# Side-chain chemistry of a nanobody against a Bifidobacterium winged helix-turn-helix regulator

A surface rich in serine and basic residues poses a problem of desolvation: its polar groups are well served by water, and a binder must compensate for each interaction it displaces. The target here, a winged helix-turn-helix transcriptional regulator from Bifidobacterium, presents such a surface across helices, strands and loops. All structures and effects on binding are model predictions, untested by experiment.

Target sequence: MRKTVIRRGEPPIISEILSALSDPTRREILESLRERSMSAGEISSMLQMKPSAVSYHLSYLYDSGLICRMRQENRLIYRLNLTAIDELIVYFVNLSKNDGTQSHDFSEKKE

Starting nanobody (VHH): EVQLVESGGGLVQAGGSLRLSCVASGITISGDMLAWYRQPPGNERDWVATIVDGMTDYADSVKGRFTVSRDNAKNTLYLQMNSLEPEDTATYYCWDLDNEIWGQGTLVTVSS

A model of the two together, with the target as the first chain:
Amino acid sequence: MRKTVIRRGEPPIISEILSALSDPTRREILESLRERSMSAGEISSMLQMKPSAVSYHLSYLYDSGLICRMRQENRLIYRLNLTAIDELIVYFVNLSKNDGTQSHDFSEKKE
Amino acid sequence: EVQLVESGGGLVQAGGSLRLSCVASGITISGDMLAWYRQPPGNERDWVATIVDGMTDYADSVKGRFTVSRDNAKNTLYLQMNSLEPEDTATYYCWDLDNEIWGQGTLVTVSS
């Protein structure tokens, strides 16, 4: 079995995640991977996407850190990187909280 | 042991045809994204065609002349090359993206 080259466990950069999410095709791939992990061939067949498009978008998603890949039974299988998803959630939570939350409550109060 | 082995290359005159084969052993290629690449003399390896199930995609330079196909029962990928031109001269490689395995290549020479 040839060793799979897996990107190191570095935290993804938020700007790269957001760029990867900007494309509706990549979002469709991510939604499919939420249901189960898949090979590139399975993604192409399930989404009826041209092979070159699948290969391009998977590479983009992998480089962004939004997906991981592993070798399972001699096949390269892709899955969501839940750590990257969690970091994105934290990023948006931090944008929405603090005095904004308290100001929300305060500004809804009427005299 | 896992390997892909190309065959069917050779010398052919312009306008001729060749059929390349890529036989896999040690893995089952059914359902995999499979591709043909070629490396012209003194140049980098160029994408030619990709197939997954019944879906195919081709480089503009070969559309209408080349056909990629597979026979899952024989665990084999094919490239039918018609209307060959001298520019098609290259070493042709098969690639299994899902397993990240290259073949060793088969040389195609198209004489003018």

Numbering is sequential along each chain and follows no antibody scheme. Mutations are always in the binder, and each design is made from and compared with the working design, the best so far.

## The CDR3 and CDR2 loops

Variant Asp98→Leu, in CDR3, is predicted to behave as a poorer binder than the starting nanobody. Neither has a reliable placement on the target, so contacts cannot explain the cost of removing this charge.

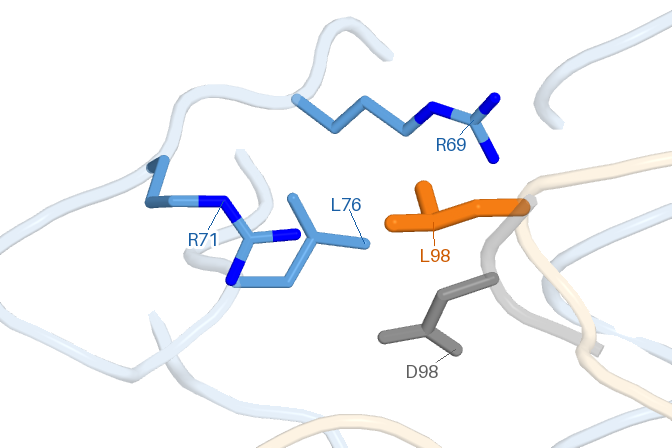
Asp98→Leu near target Arg69, Arg71 and Leu76 (blue), with the old side chain gray, the new one orange and the old binder laid onto the new pose. Throughout, dashed lines are the polar contacts of just the one model drawn; only those that persist from model to model count as bonds in the text.

Predicted binding strength for the CDR2 variant Asp57→Tyr is lower than for the working design. An aromatic ring replaces a small acid, but the binding mode remains too uncertain to interpret.

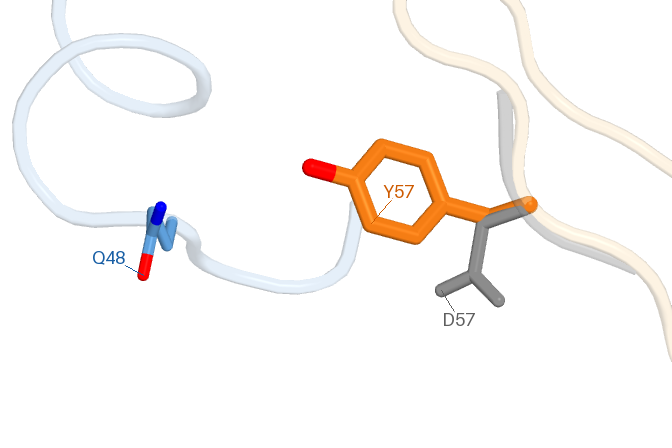
Asp57→Tyr near target Gln48, with the old binder superposed on the new pose.

Relative to the working design, Thr50→Asn + Asp53→Phe is expected to bind worse. These CDR2 mutations also yield no dependable complex, and their effects cannot be separated.

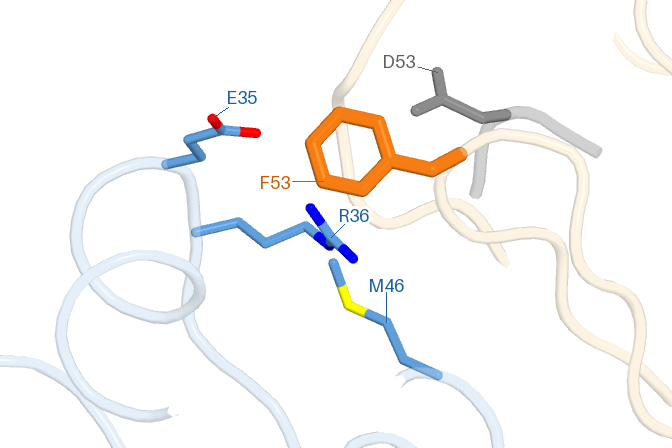
Asp53→Phe near target Glu35, Arg36 and Met46, with the old binder superposed on the new pose.

Binding is modelled for Asn99→Leu, which helps greatly and becomes the working design. A defined pose emerges, in which this CDR3 leucine lies against target Asn74 and Arg75 while its backbone hydrogen-bonds to target Arg71. Asparagine has the same backbone, so the gain plausibly comes from nonpolar packing against the carbon portions of these polar side chains.

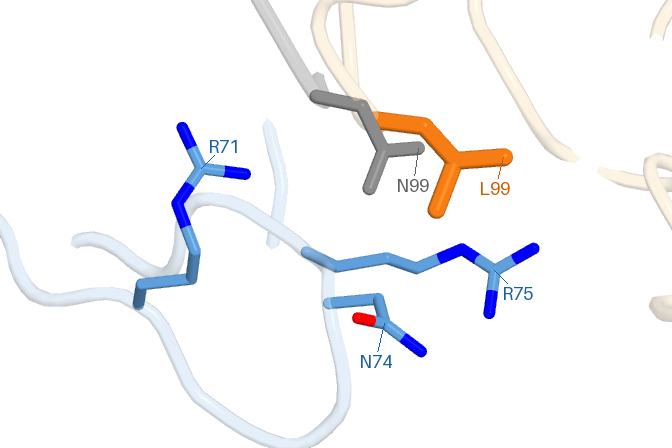
Asn99→Leu beside target Arg71, Asn74 and Arg75.

## The Pro51 surface and the Arg75 edge

The Met33→Asn variant is predicted to engage the target far less strongly than the working design. This CDR1 methionine covers target Ala40, Pro51 and Val54, and with asparagine the pose becomes uncertain. A short amide is probably a poor match for this nonpolar patch.

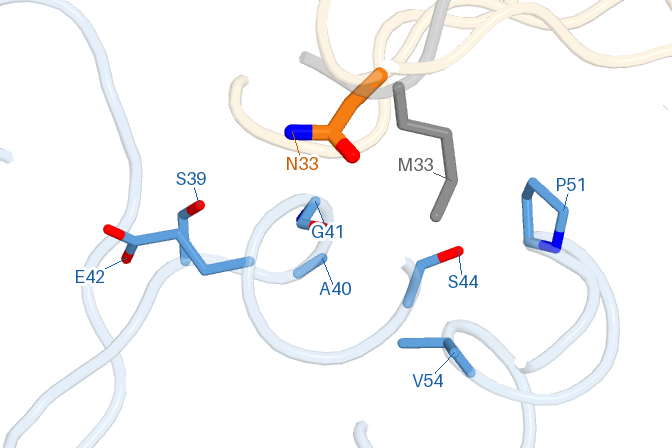
Met33→Asn among target residues including Ala40, Pro51 and Val54.

Variant Thr56→Tyr + Leu99→Tyr behaves in the model as a weaker binder. CDR2 position 56, previously without a stable contact, only grazes target Lys50 and Pro51. Tyr99 keeps the leucine's contacts and adds a hydrogen bond to target Arg75, which also gains a salt bridge with binder Asp98 but loses its bond to the backbone of binder Thr28. Added polar contacts thus need not bring a net gain.

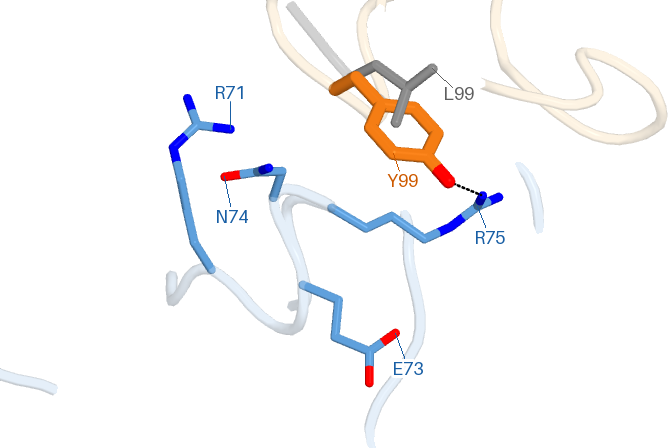
Leu99→Tyr beside target Arg71, Glu73, Asn74 and Arg75.

Computed binding strength for Ile51→Leu + Asp53→Leu + Leu99→Tyr is far lower than for the working design, and no reliable pose remains. Beforehand, binder Ile51 only brushes target Pro51, Asp53 hydrogen-bonds to target Ser45, and Leu99 rests on target Asn74 and Arg75. Leucine cannot reproduce the aspartate's bond, although any of the mutations may contribute.

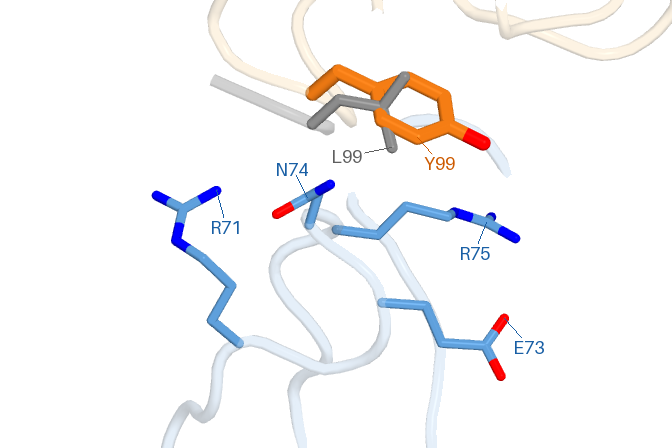
Leu99→Tyr in the triple mutant, with target Arg71, Glu73, Asn74 and Arg75.

Relative to the working design, Asp32→Ser + Leu97→Phe is predicted to bind worse. In CDR1, the salt bridge from position 32 to target Arg75 becomes a hydrogen bond. In CDR3, leucine's marginal contacts with target Ala40, Ser55 and Leu76 shrink to a light touch on Ser55. The ring appears to offer nothing that offsets the lost charge pair.

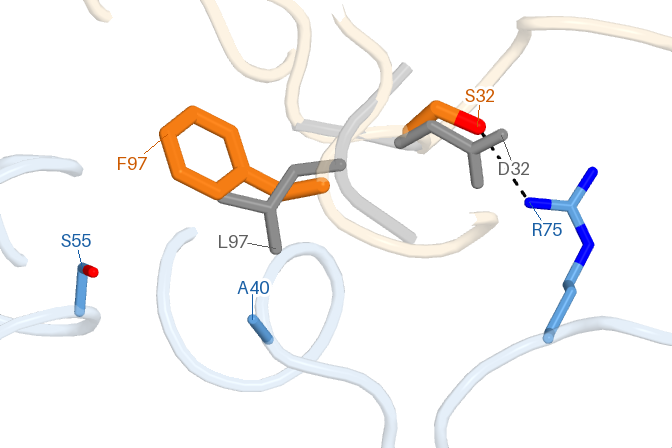
Asp32→Ser + Leu97→Phe with target Ala40, Ser55 and Arg75.

## The helix bearing Ser52 and Ser55

Binding is modelled for Thr50→Gln + Val52→Ala + Leu97→Glu, which helps, and all three mutations are carried forward. Gln50 retains contact with target Pro51 and adds a hydrogen bond to target Ser55. Glu97 bonds to the same serine and settles against target Ala40, both of which leucine only skims. Ala52 keeps target Pro51 but gives up Gly41 and Ser44. Elsewhere, binder Trp47 meets target Ser52, and binder Glu100 forms a salt bridge with target Arg69. Satisfying the Ser55 hydroxyl is a plausible benefit, though no mutation is isolated.

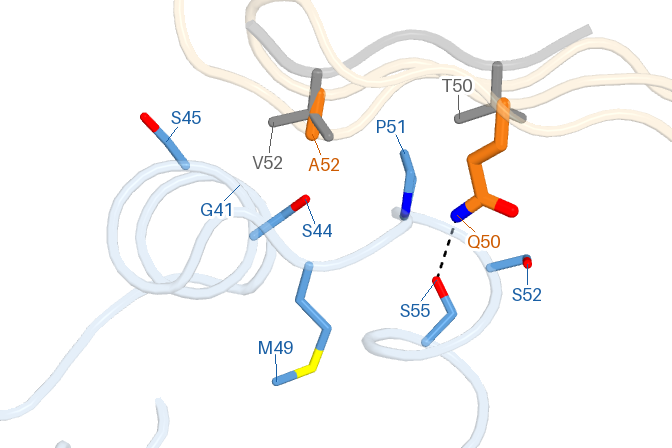
Val52→Ala and Thr50→Gln with target residues including Gly41, Ser44, Pro51 and Ser55.

The Gln50→Tyr + Glu100→Asp variant is predicted to engage the target more strongly and becomes the working design. Tyr50 preserves the hydrogen bond to target Ser55 and extends its packing from Pro51 across Ser52 and Ser55, which binder Met33 now also reaches. In CDR3, Asp100 stays against target Leu76 but lacks glutamate's salt bridges to Arg69 and Arg71. The ring's broader coverage may outweigh that loss.

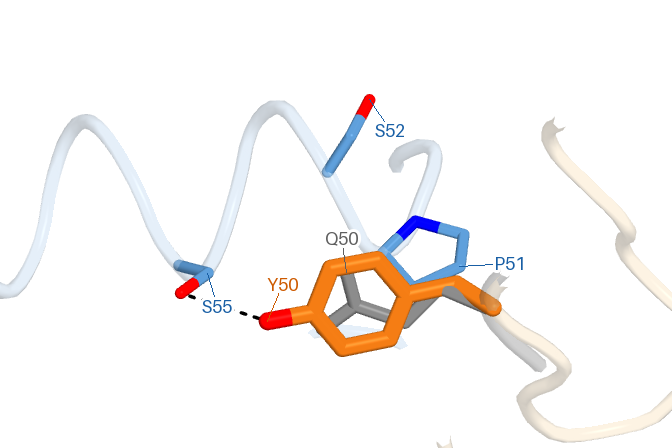
Gln50→Tyr with target Pro51, Ser52 and Ser55.

Variant Tyr50→Ile + Ala52→Ser + Leu99→Gly is modelled as a severely compromised binder. Ile50 loses target Ser55, and Gly99 keeps only the backbone bond to target Arg71. Binder Ile27 and Asp98 also stop packing against target Asn74 and Arg75, respectively. A hydrogen bond from the new serine to target Ser44 apparently cannot compensate.

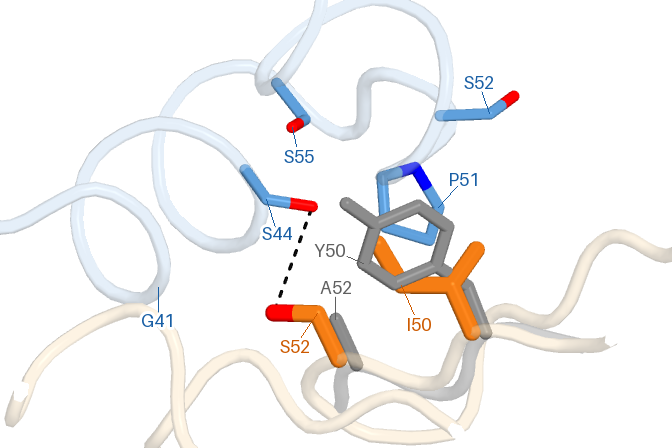
Tyr50→Ile and Ala52→Ser with target Gly41, Ser44, Pro51, Ser52 and Ser55.

Predicted binding strength for Asp57→Asn is far lower than for the working design. The aspartate lies against target Ser52 and hydrogen-bonds to it, whereas the variant cannot be placed reliably. Because the side chains are similar in size, the carboxylate itself seems important, consistent with the earlier tyrosine result here.

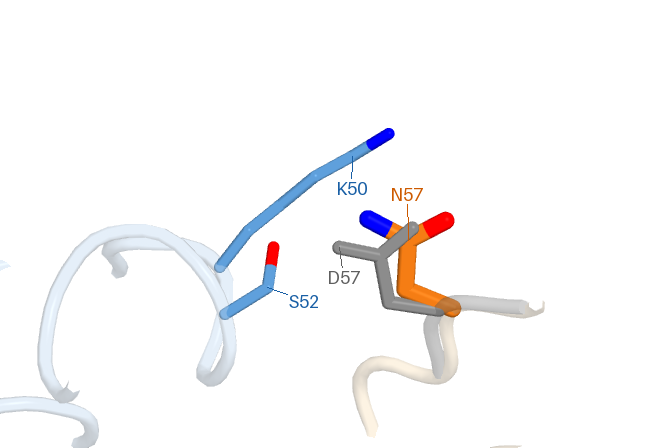
Asp57→Asn near target Lys50 and Ser52, with the variant laid onto the earlier design's pose.

Relative to the working design, Met55→Ile is expected to bind about the same, and methionine is retained. This CDR2 residue shifts from target Ser44, Gln48 and Met49 to Gln48, Lys50 and Pro51, suggesting an even exchange of packing.

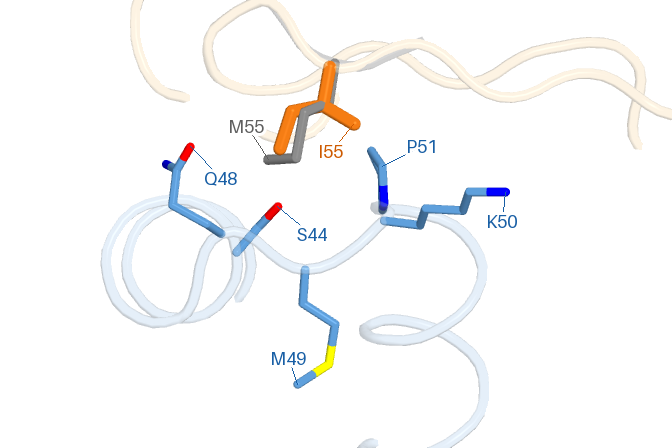
Met55→Ile with target Ser44, Gln48, Met49, Lys50 and Pro51.

## Around Arg75 and Gly41

Binding is modelled for Asp32→Gly, which hurts greatly. The salt bridge to target Arg75 disappears, as do contacts from binder Ile27 to target Asn74 and from binder Thr28 and Asp98 to Arg75. New contacts from binder Asp57 to target Lys50 and from binder Asp98 to the target Ala40 backbone do not rescue it. Asp32 may organize this edge, a role that serine's hydrogen bond could partly fill.

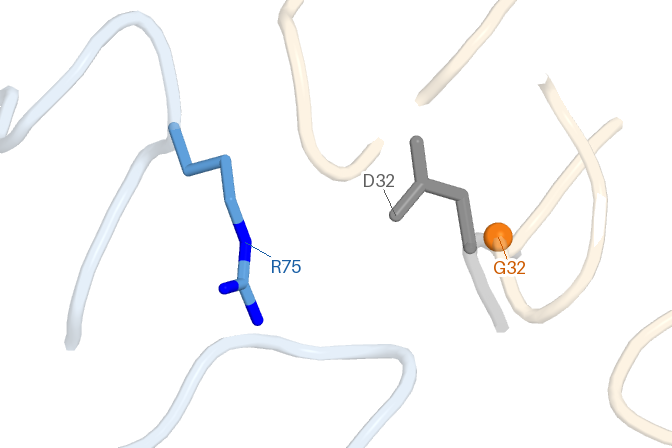
Asp32→Gly with target Arg75.

The Ile27→Val + Thr28→Ser + Leu99→Ile variant is predicted to engage the target about as strongly as the working design, which stays unchanged. In CDR1, Val27 only grazes target Asn74 and Arg75 where isoleucine rests on Asn74, and Ser28 preserves the backbone bond to Arg75. Ile99 reproduces the leucine's contacts. These conservative mutations seem tolerated together.

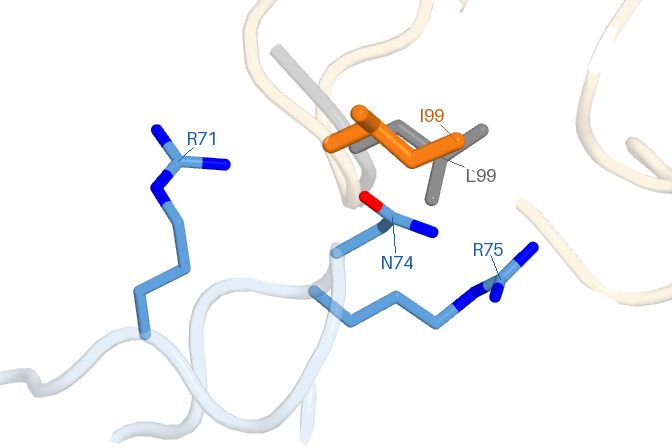
Leu99→Ile beside target Arg71, Asn74 and Arg75.

Variant Asp98→Asn behaves in the model as a much weaker binder. Packing against target Arg75 and backbone pairing with Leu76 survive, but hydrogen bonds to target Ser39 and the Gly41 backbone are lost. Gly41 lies at the start of a helix, where exposed backbone NH groups generally favor a negative charge, which may explain why an amide substitutes poorly.

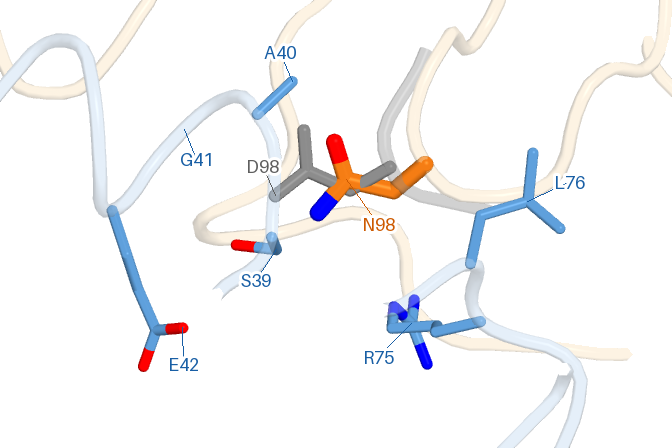
Asp98→Asn with target residues including Ser39, Gly41, Arg75 and Leu76.

Computed binding strength for Tyr50→Thr + Leu99→Arg is far lower than for the working design. Thr50 reaches only target Pro51. Arg99 keeps the leucine's contacts but brings positive charge close to target Arg75, and binder Ile27 and Thr28 lose their hold on this edge. Repulsion and reduced helix coverage may both contribute, despite new polar contacts from binder Asp98.

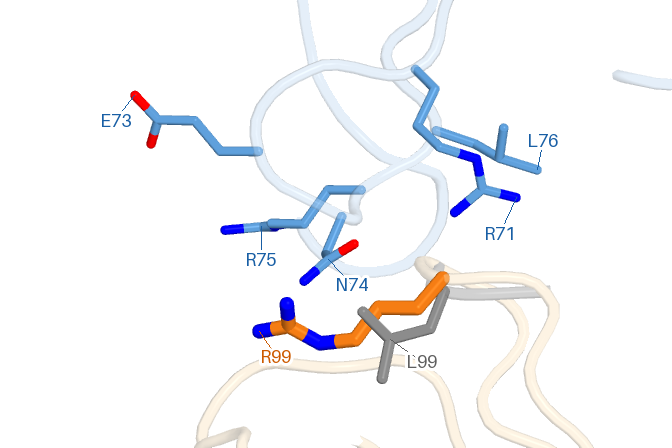
Leu99→Arg with target Arg71, Glu73, Asn74, Arg75 and Leu76.

## The helical face opposite CDR2

Relative to the working design, Tyr50→Thr + Glu97→Leu is predicted to bind worse. Restoring these starting residues removes their hydrogen bonds to target Ser55, along with tyrosine's packing against Ser52 and glutamate's against Ala40. Binder Met33 also loses Ser55, supporting the inference that this serine is worth engaging.

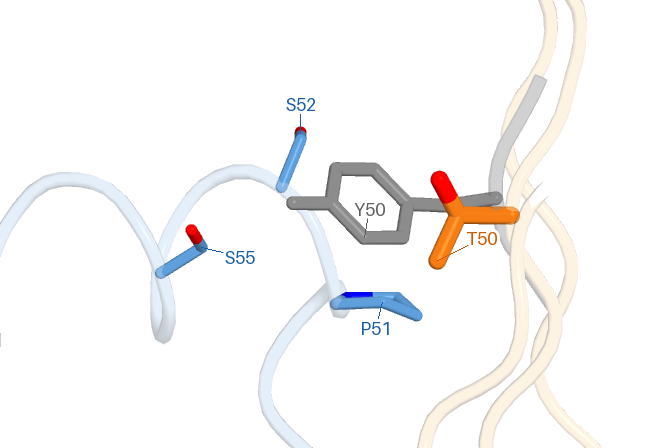
Tyr50→Thr with target Pro51, Ser52 and Ser55.

Binding is modelled for Ala52→Phe, which hurts. Alanine touches only target Pro51, while the ring also reaches Gly41, Ser44 and Ser45. However, binder Asp53 and Asp98 lose their hydrogen bonds to target Ser45 and Ser39, respectively, and binder Met55 leaves target Gln48. The added bulk probably displaces useful neighbors.

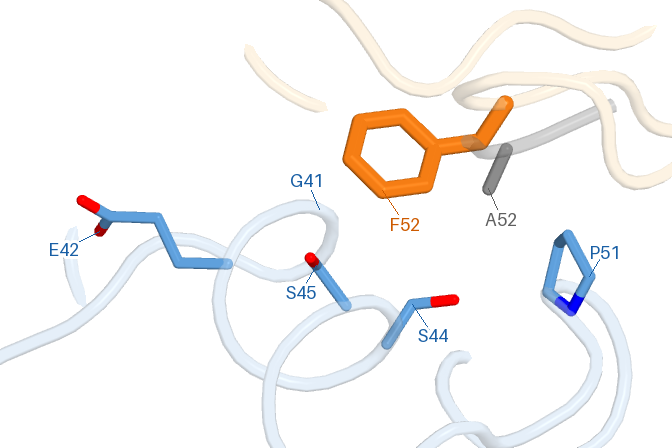
Ala52→Phe with target Gly41, Glu42, Ser44, Ser45 and Pro51.

## The whole interface

The best design overall carries Thr50→Tyr + Val52→Ala + Leu97→Glu + Asn99→Leu + Glu100→Asp. It is predicted to bind far better than the starting nanobody, with moderate confidence in the modelled interface.

Final sequence: EVQLVESGGGLVQAGGSLRLSCVASGITISGDMLAWYRQPPGNERDWVAYIADGMTDYADSVKGRFTVSRDNAKNTLYLQMNSLEPEDTATYYCWDEDLDIWGQGTLVTVSS

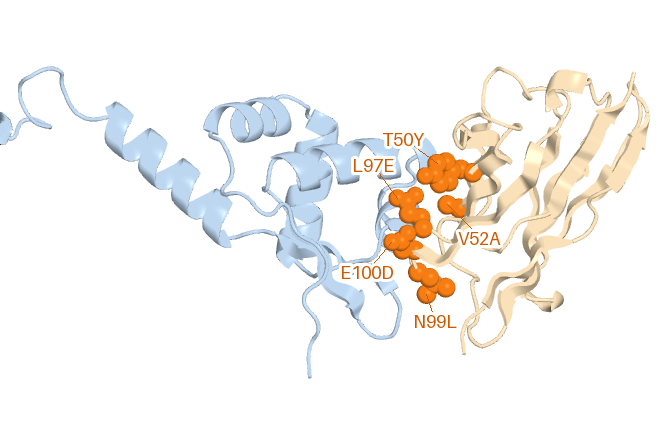
The final complex, with the target pale blue, the binder pale orange and side chains that differ from the start as orange spheres.

The predictions favor a binder that combines precisely placed carboxylates with fitted nonpolar packing. The clearest acidic requirements are binder Asp32 opposite target Arg75, Asp57 at target Ser52, and Asp98 at target Ser39 and Gly41. Packing is best supported for binder Met33 over target Ala40, Pro51 and Val54, and for leucine, or perhaps isoleucine, at position 99 against target Asn74 and Arg75. On the less direct evidence of combined mutations, target Ser55 favors hydrogen-bonding partners, supplied by binder Tyr50 and Glu97. Binder position 55 accepts either methionine or isoleucine.

The predictions disfavor neutralizing those aspartates, placing a short polar residue at binder position 33, or crowding position 52 with a ring. Designs containing glycine, tyrosine or arginine at position 99 also fare worse, though always alongside other mutations. On this surface, added contacts appear to be poor compensation for disturbing the interactions that hold the nanobody in place.